How does an antibody grip a surface of aromatic rings and leucines, interspersed with polar side chains and exposed backbone? It has to cover the nonpolar parts closely while leaving partners for the hydrogen-bonding groups. That is the problem posed by our target, a CdiI immunity protein domain-containing protein from Pseudomonas. All structures and binding effects described here are predictions from a model, not laboratory measurements.

Target: MNPPLTELQQFFGGYFNQDWLEDHPTADNVIDSFLTDSDEDTIIIVKTEILELIASYTNEVNLQKNLLEEQYCFYYYPFEWTSGLSWLRHIVSKFDSHLLNARAKAERRT

Starting antibody Fv: VH: EVQLVESGGGLVQPGGSLRLSCAASGFTFSDYPIHWVRQAPGKGLEWLGEIYAKSGKIDYADSVKGRFTISADTSKNTAYLQMNSLRAEDTAVYYCARLRGLTLPIALEYWGQGTLVTVSS VL: DIQMTQSPSSLSASVGDRVTITCRASQDILNFLAWYQQKPGKAPKLLIYSANKLASGVPSRFSGSGSGTDFTLTISSLQPEDFATYYCQQGLNNLLTFGQGTKVEIK

Structure prediction before any mutation:
């Protein structure tokens, strides 16, 4: 029995699958699509798993291999980013901005 | 329609310099890496390097590091290959090519027709 | 760098023949292998990517197989327009490398 996919695997493998360019022209569009599609709890779980990935990898070659072979990410980030860590921190930054805006919007309603 | 057109090839003496151009059309130039590939007469394909104008990232093959410089002018939708200290073994047809996209596998879907560089005294 | 080795370097074949060309990578490249066709005086044309996926407009007589380090391009019934040189290319990373090529000639 294969283990169920983690939330991180579902993010990278689902949104950055081998055909991701058919849906979105850029990686940031893909990330924005995930943020639009997902509830806050899911975004927080994925963010936590990204932070754990960042903490676990100090070697760029090993991180790149993990993103492809364990997370099933088909986006080739080395064209745009100096390192996988720099791209992962960018994702976290986008998640944080989204969560902050959602909280501010909810507070105005109350 | 995606099109790539190389220009600037010609005859040059050993030790000389030459700048090749790759004029692109039919796509957003800054969204795709542009690759340079050469082919010596009767020989195989040799990748030389690439530029991704959006990020400014440039990569070179070890065989040409220090002698060749890749650049781009996004206002002209053009990539450049500056070749210095040319040698007879640099004689080749030079192609520019574009990826399918920023996705694995990395594959060159669109190619120009090439421009011939001849290095001879 | 990932070295790509093709065999044979050339072959002679007749129209209608089944042609098989092999490509070996110096390390595991998963299924990230592309094949190109090049006719004299022309730029290369992408035939296959991801080891077995046909590029747009490529006839179904072309097929690819393999994963890891060993890959095969097959032409099931050679046509007159298929006499060309074929190259494999690893697509795992941006330091692209090509095989040395296989020339398919008229017997």
């Amino acid at each position: 029995m294969n283990p169920p996919l983690t939330e991180l695997q579902q993010f990278f493998g689902g949104y950055f699958n081998q055909d991701w360019l058919e849906d979105h022209p850029t990686a940031d569009n893909v990330i924005d699509s995930f943020l639009t599609d997902s509830d806050e709890d899911t975004i927080i779980i994925v963010k936590t798993e990204i932070l754990e990935l960042i903490a676990s990898y100090t070697n760029e070659v090993n991180l790149q291999k993990n993103l492809l072979e364990e997370q099933y990410c088909f986006y080739y980030y080395p064209f745009e980013w100096t390192s996988g860590l720099s791209w992962l921190r960018h994702i976290v930054s986008k998640f944080d901005s989204h969560l902050l805006n959602a909280r501010a919007k909810a507070e105005r309603r109350t | 329609e995606v099109q790539l057109v190389e220009s600037g090839g010609g005859l040059v003496q050993p030790g000389g310099s030459l700048r090749l151009s790759c004029a692109a059309s039919g796509f957003t130039f800054s969204d795709y890496p542009i690759h340079w590939v050469r082919q010596a007469p009767g020989k195989g394909l040799e990748w030389l390097g690439e530029i991704y104008a959006k990020s400014g990232k440039i990569d070179y093959a070890d065989s040409v590091k220090g002698r060749f410089t890749i650049s781009a002018d996004t206002s002209k939708n053009t990539a450049y290959l500056q070749m210095n200290s040319l040698r007879a073994e640099d004689t080749a047809v030079y192609y520019c090519a574009r990826l399918r996209g920023l996705t694995l596998p990395i594959a060159l879907e669109y190619w120009g027709q090439g421009t011939l560089v001849t290095v001879s005294s | 760098d990932i070295q790509m080795t093709q065999s044979p370097s050339s072959l002679s074949a007749s129209v209608g023949d089944r042609v098989t060309i092999t490509c070996r990578a110096s390390q595991d490249i998963l299924n990230f292998l592309a094949w190109y066709q090049q006719k004299p005086g022309k730029a290369p044309k992408l035939l296959i990517y991801s080891a077995n996926k046909l590029a747009s407009g490529v006839p179904s007589r072309f097929s690819g197989s393999g994963s890891g380090t060993d890959f095969t391009l097959t032409i099931s019934s050679l046509q007159p327009e298929d006499f060309a040189t074929y190259y494999c290319q690893q697509g795992l990373n941006n330091l692209l490398t090509f095989g040395q090529g296989t020339k398919v000639e008229i017997k």

Numbering runs sequentially along each chain. Antibody residues carry the label VH or VL, and unlabelled residues belong to the target. Initially, CDR-H3 hydrogen bonds to the backbone of Phe74 and Tyr76, several CDRs surround Phe79, and CDR-L1 lies against Leu68.

## Step 1: VL F32W

Predicted affinity decreases sharply with VL F32W. In CDR-L1, VL Phe32 rests against Leu68 and Phe74. Tryptophan is also aromatic, but its larger ring system may not fit there. The model cannot place this variant reliably, so its contacts are unknown. We keep the starting design.

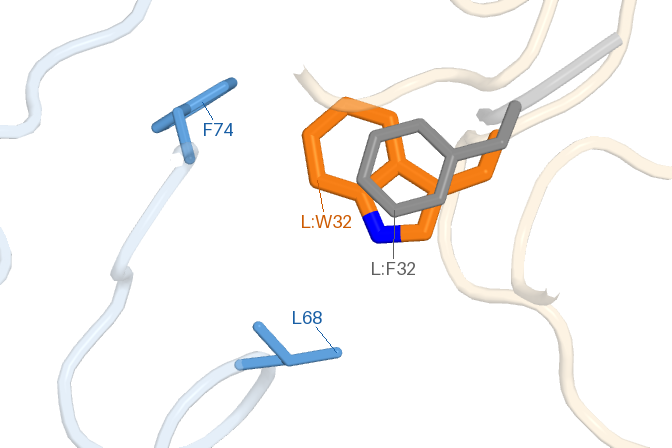
VL F32W beside Leu68 and Phe74, with the old side chain gray, the new one orange and target residues blue. In every panel, a dashed line is a polar contact in that particular model; the text counts only contacts that most of the models share.

## Step 2: VH Y52V + VL L92V

VH Y52V + VL L92V brings a large decrease in predicted affinity and leaves the binding position uncertain. VH Tyr52 in CDR-H2 covers Phe79 and Glu80, whereas VL Leu92 in CDR-L3 only grazes Leu68 and Tyr76. Both side chains shrink, and this step cannot separate their effects.

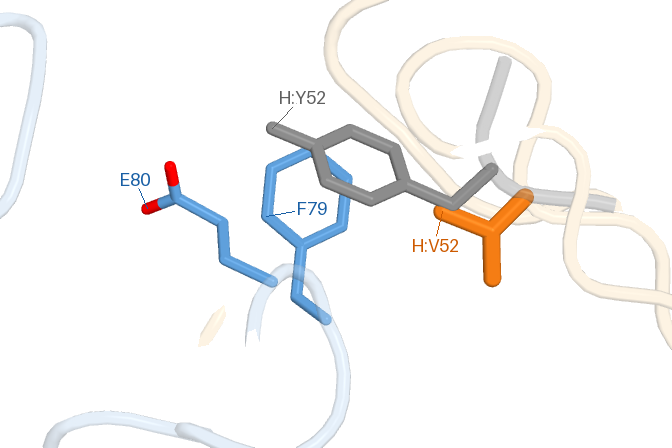
VH Y52V with Phe79 and Glu80.

## Step 3: VH Y52V

With VH Y52V alone, predicted affinity again decreases steeply, and no dependable complex emerges. This mutation is therefore enough to account for the previous result. Valine probably lacks the reach and flat face that tyrosine offers Phe79 and Glu80.

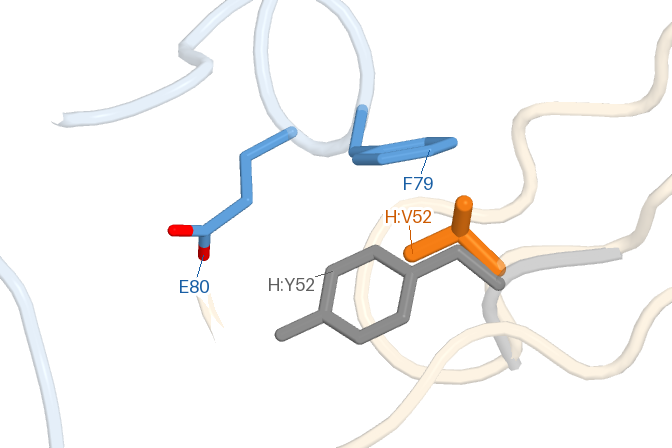
VH Y52V near Phe79 and Glu80, with the variant laid onto the earlier design's pose.

## Step 4: VH L104I + VL N94Y

For VH L104I + VL N94Y, predicted affinity decreases greatly. VH Leu104 in CDR-H3 touches Leu68 and Tyr76 and pairs its backbone with that of Phe74. VL Asn94 in CDR-L3 contacts Tyr76 and Phe79, hydrogen bonding to the tyrosine through its own backbone. Isoleucine's branch near the main chain or the new ring's bulk could disturb these contacts, but the modelled complex is too uncertain to tell.

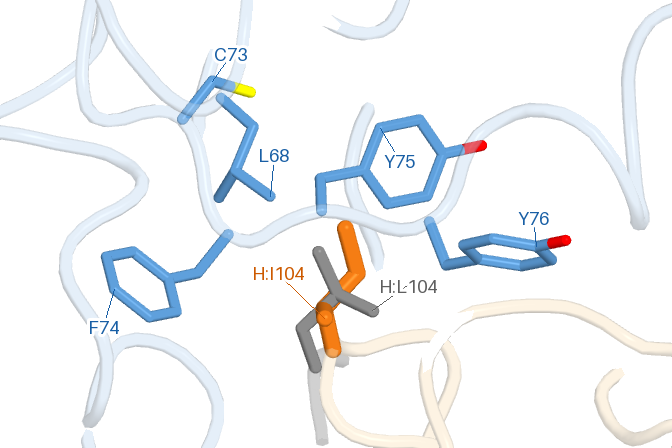
VH L104I among Leu68, Cys73, Phe74, Tyr75 and Tyr76.

## Step 5: VH L102F + VL F32Y

A large decrease in predicted affinity follows VH L102F + VL F32Y. VH Leu102 lies against Tyr75, Phe79 and Glu80, with a backbone hydrogen bond to Tyr76. Phenylalanine may crowd that space, or the hydroxyl added to VL Phe32 may sit poorly beside Leu68 and Phe74. No trustworthy arrangement is found, and either mutation could be responsible.

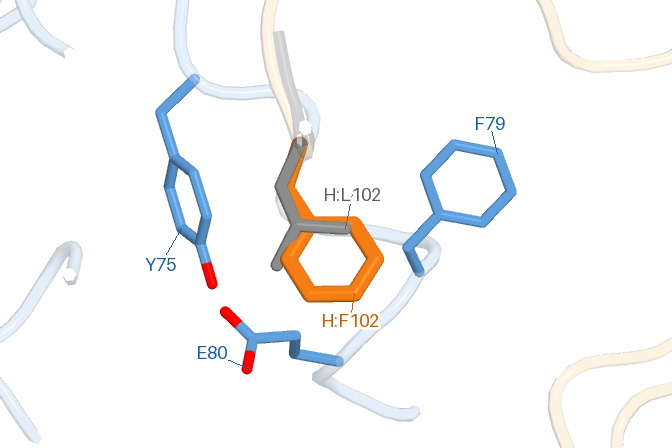
VH L102F with Tyr75, Phe79 and Glu80.

## Step 6: VH R100V

VH R100V leaves predicted affinity essentially unchanged. At this CDR-H3 position, arginine and valine both merely brush Leu21, which suggests that the positive charge contributes little here. The starting design remains the best design so far.

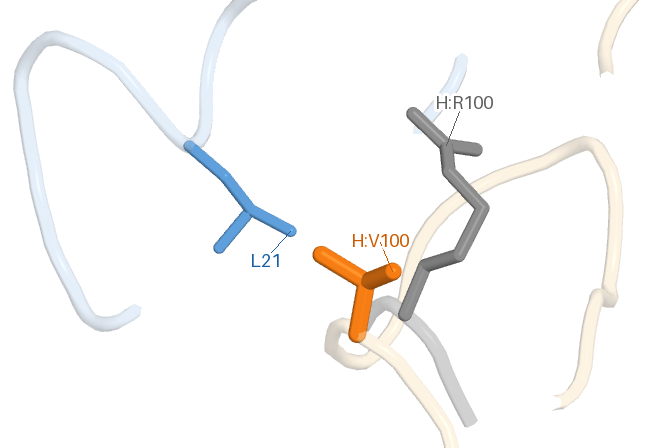
VH R100V next to Leu21.

## Step 7: VH L104G + VL L92Y

Predicted affinity decreases heavily with VH L104G + VL L92Y, and the model finds no convincing placement. Glycine removes the side chain that meets Leu68 and Tyr76 and may loosen the backbone paired with Phe74. That is a plausible cause, although the tyrosine replacing the lightly engaged VL Leu92 arrives at the same time.

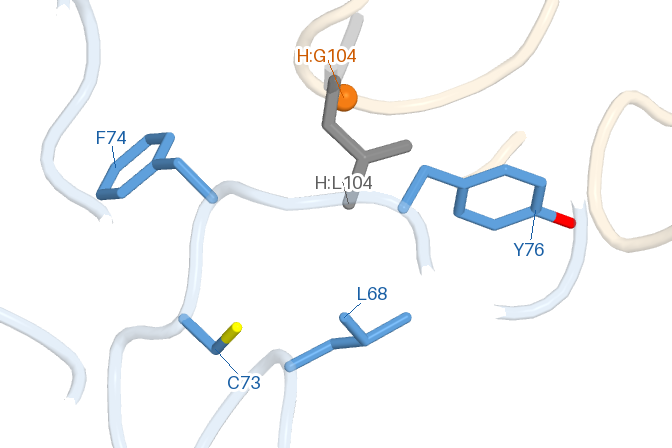
VH L104G with Leu68, Cys73, Phe74 and Tyr76.

## Step 8: VH I106L + VL L92Y

With VH I106L + VL L92Y, predicted affinity increases greatly. VH Leu106 contacts Tyr76 and Phe79 just as isoleucine does, though its different branching may fit the rings better. VL Tyr92 skims Leu68 and Tyr76 and now Glu69 too, while VH Ser55 stops resting against Glu80. These small shifts do not explain so large a gain, and neither mutation can take sole credit. Both are carried forward.

VL Tyr92 is evidently acceptable in this setting, which points toward the glycine as the problem in step 7.

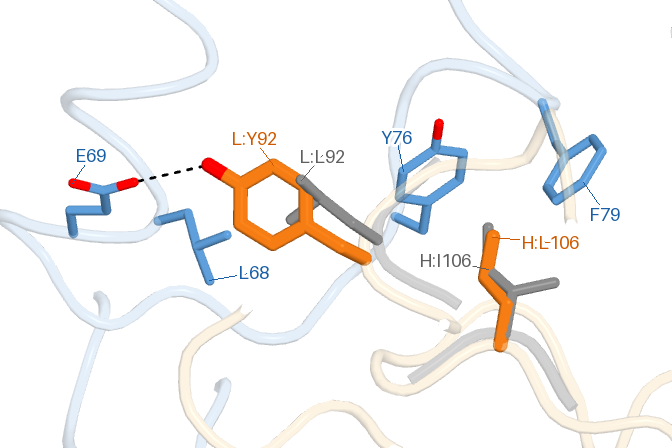
VH I106L + VL L92Y with Leu68, Glu69, Tyr76 and Phe79.

## Step 9: VH P33E + VH L99S + VH L106F + VL N94L

The combination VH P33E + VH L99S + VH L106F + VL N94L decreases predicted affinity severely, leaving no reliable structure. All of the replaced residues touch Phe79. VH Pro33 and VH Leu99 give way to polar residues, VH Leu106 grows, and VL Asn94 loses an amide that by now also hydrogen bonds to Tyr76. Any of these changes could disrupt the enclosure around Phe79.

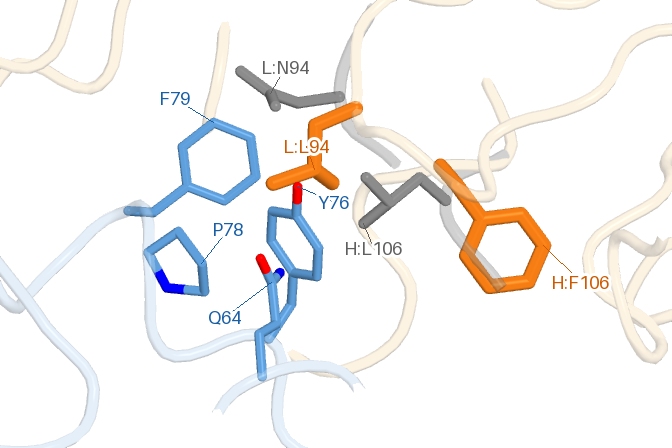
VL N94L and VH L106F with Gln64, Tyr76, Pro78 and Phe79, the variant laid onto the earlier design's pose.

## Step 10: VH P33L + VH L104A + VH L106P + VL F32Y

Under VH P33L + VH L104A + VH L106P + VL F32Y, predicted affinity decreases by a wide margin. Alanine offers Leu68 and Tyr76 less surface, and proline constrains CDR-H3 beside Tyr76 and Phe79. The other mutations alter VH Pro33 against Phe79 and VL Phe32 against Leu68 and Phe74. With the binding geometry unresolved, we cannot apportion the loss.

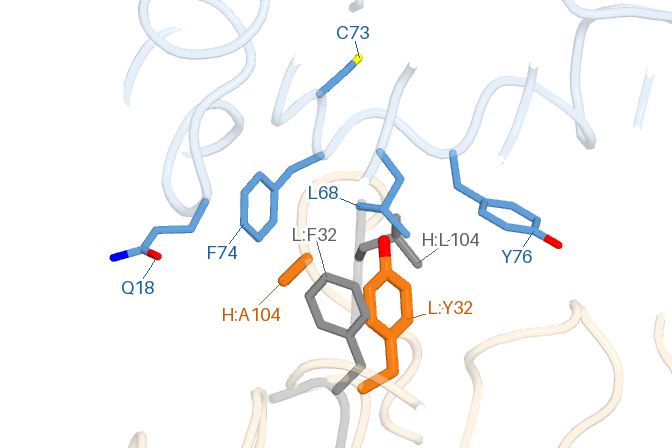
VH L104A and VL F32Y with Gln18, Leu68, Cys73, Phe74 and Tyr76, the variant laid onto the earlier design's pose.

## Step 11: VH L104F

Predicted affinity increases with VH L104F. The new residue keeps the contacts with Leu68 and Tyr76 and the backbone hydrogen bond to Phe74, and it now packs against Phe74 as well. The ring probably fills this hydrophobic patch more completely than leucine does. This becomes the best design so far.

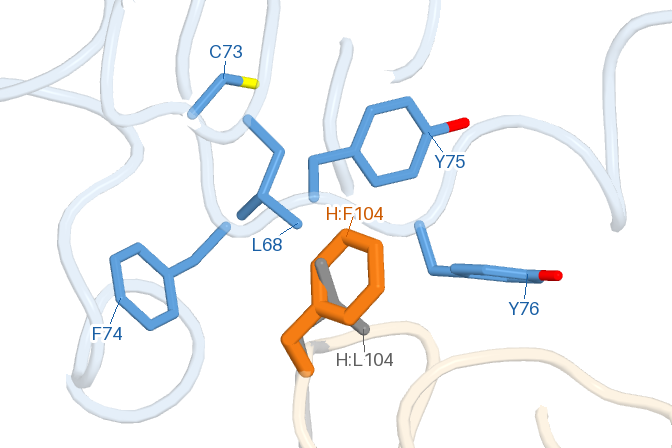
VH L104F among Leu68, Cys73, Phe74, Tyr75 and Tyr76.

## Step 12: VH L106R

VH L106R causes a steep decrease in predicted affinity, and the antibody no longer docks convincingly. VH Leu106 sits against Tyr76 and Phe79. Arginine can interact well with aromatic rings, but here it is probably too long, or its charge too costly to bury.

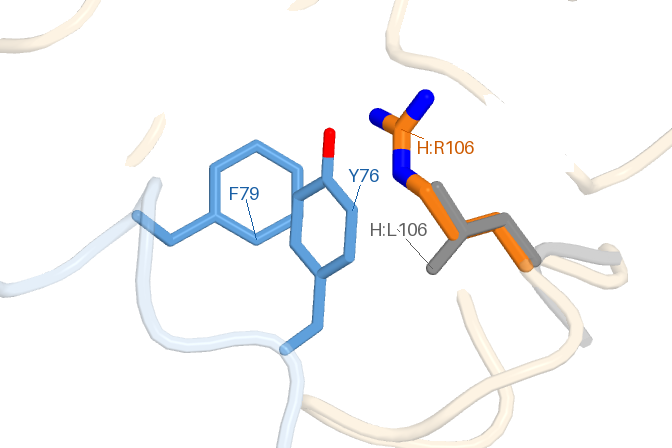
VH L106R beside Tyr76 and Phe79.

## Step 13: VH L99I + VH T103S + VL F32D + VL Y92S

For VH L99I + VH T103S + VL F32D + VL Y92S, the decrease in predicted affinity is large and the modelled complex unreliable. The VH mutations are conservative: one reshapes a contact with Phe79, and the other trims a methyl group near Trp20 and Leu21. The VL mutations look more disruptive. Aspartate brings charge to Leu68 and Phe74, and serine replaces a tyrosine that now presses on Leu68 and hydrogen bonds to Glu69. None is tested separately.

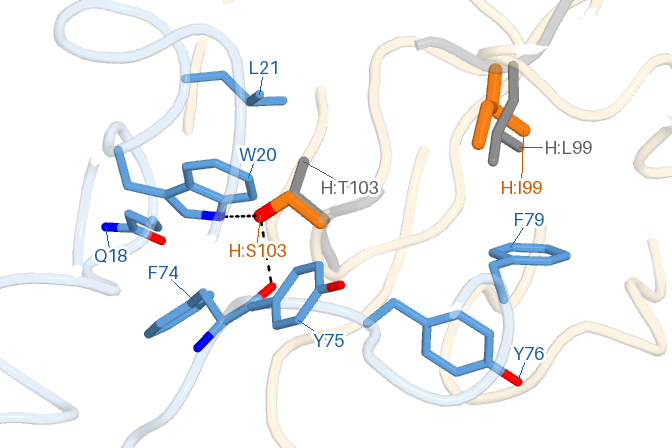
VH T103S and VH L99I with Gln18, Trp20, Leu21, Phe74, Tyr75, Tyr76 and Phe79.

## Step 14: VH T103S + VH F104Y + VH A107F + VH E109L

An increase in predicted affinity accompanies VH T103S + VH F104Y + VH A107F + VH E109L. Like threonine, VH Ser103 touches Trp20 and Leu21 and hydrogen bonds to Trp20 and the Phe74 backbone. VH Tyr104 retains the phenylalanine's contacts, reaches Tyr75 and adds a hydrogen bond to Gln64.

That makes the tyrosine an appealing explanation, but an unproven one. VH positions 107 and 109 have no lasting target contact before or after, yet they could influence the loop's shape. The whole set is carried forward.

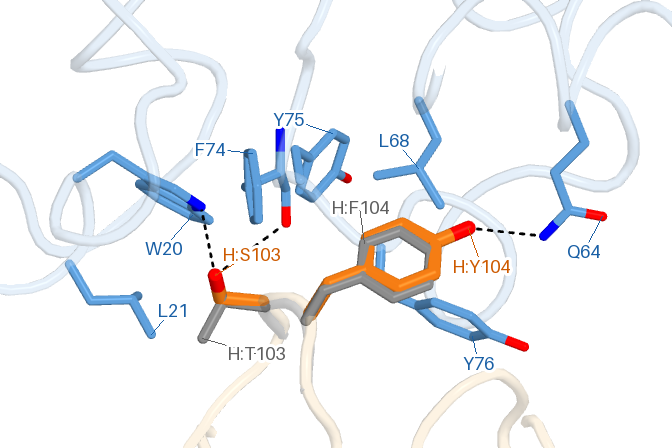
VH F104Y and VH T103S with Trp20, Leu21, Gln64, Leu68, Phe74, Tyr75 and Tyr76.

## Step 15: VH Y104Q

Predicted affinity decreases substantially with VH Y104Q. Glutamine still touches Leu68 and Tyr76 and keeps the backbone pairing with Phe74, but it loses the packing against Phe74 and Tyr75 and the hydrogen bond to Gln64. Elsewhere, VH Arg100 gains a salt bridge to Asp19, and both it and VH Ser103 hydrogen bond to the Gln18 backbone. These polar gains apparently cannot replace a well-seated ring.

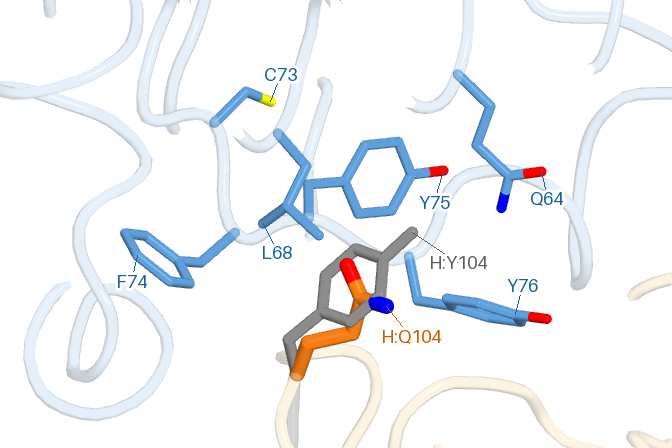
VH Y104Q among Gln64, Leu68, Cys73, Phe74, Tyr75 and Tyr76.

## Step 16: VH P33W + VH E50Y

VH P33W + VH E50Y strongly decreases predicted affinity. In CDR-H1, VH Trp33 reaches Tyr76 as well as Phe79, but VH Tyr50 in CDR-H2 loses the glutamate's contact with Phe79. Hydrogen bonds from VH Ser55 to the Phe79 backbone and from the VL Asn94 side chain to Tyr76 disappear. VH Lys57 trades its packing against Pro78 for a hydrogen bond to that residue's backbone. Together, the bulkier side chains seem to displace their neighbours.

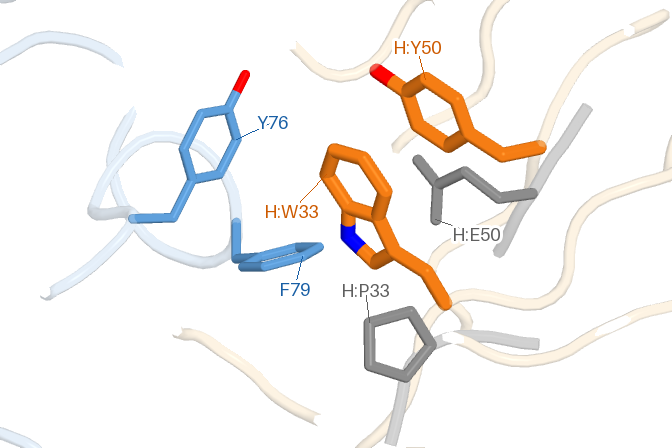
VH P33W + VH E50Y with Tyr76 and Phe79.

## Step 17: VL L30K

With VL L30K, predicted affinity decreases drastically and no credible binding position remains. VL Leu30 in CDR-L1 rests on Leu68 and Glu69. Although lysine could in principle pair with the glutamate, leucine's branched, nonpolar surface appears to matter more.

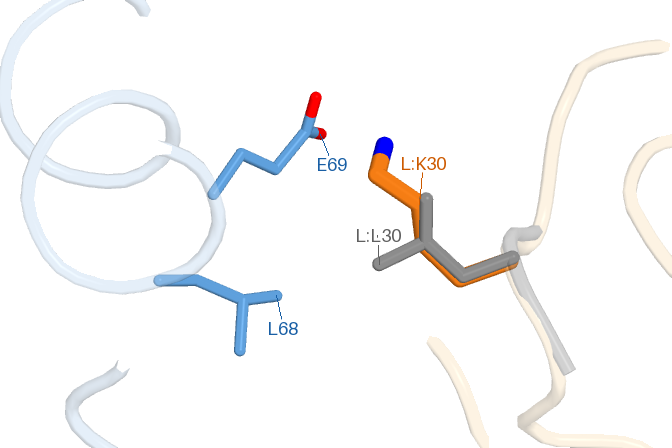
VL L30K near Leu68 and Glu69, with the variant laid onto the earlier design's pose.

## The resulting design

The best design overall comes from step 14 and carries VH T103S + VH L104Y + VH I106L + VH A107F + VH E109L + VL L92Y. Its interface is modelled with confidence, and its predicted affinity is far above that of the starting design.

Final antibody Fv: VH: EVQLVESGGGLVQPGGSLRLSCAASGFTFSDYPIHWVRQAPGKGLEWLGEIYAKSGKIDYADSVKGRFTISADTSKNTAYLQMNSLRAEDTAVYYCARLRGLSYPLFLLYWGQGTLVTVSS VL: DIQMTQSPSSLSASVGDRVTITCRASQDILNFLAWYQQKPGKAPKLLIYSANKLASGVPSRFSGSGSGTDFTLTISSLQPEDFATYYCQQGYNNLLTFGQGTKVEIK

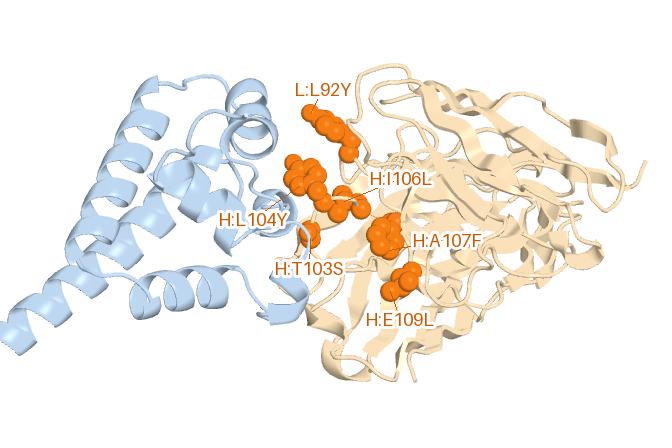
The final complex, with the target pale blue, the antibody pale orange and side chains that differ from the start as orange spheres.

## What this target wants

The predictions favor a CDR-H3 that pairs its backbone with Phe74 and Tyr76 through VH positions 104 and 102. VH position 104 does best with an aromatic ring against Leu68, Phe74 and Tyr76, and tyrosine there also reaches Gln64. At VH position 103, either serine or threonine supplies a hydroxyl for hydrogen bonding near Trp20.

Around Phe79, the favored design keeps VH Pro33, VH Glu50 and the ring of VH Tyr52, with leucines at VH positions 99, 102 and 106. VL Leu30 and VL Phe32 cover Leu68, while VH Ser55, VL Tyr92 and VL Asn94 provide hydrogen bonds to the Phe79 backbone, Glu69 and Tyr76, respectively.

The predictions argue against positive charge at VH position 106 or VL position 30, glutamine at VH position 104, and valine at VH position 52. They also disfavor extra bulk in the form of tryptophan at VL position 32, or large rings at VH positions 33 and 50 together.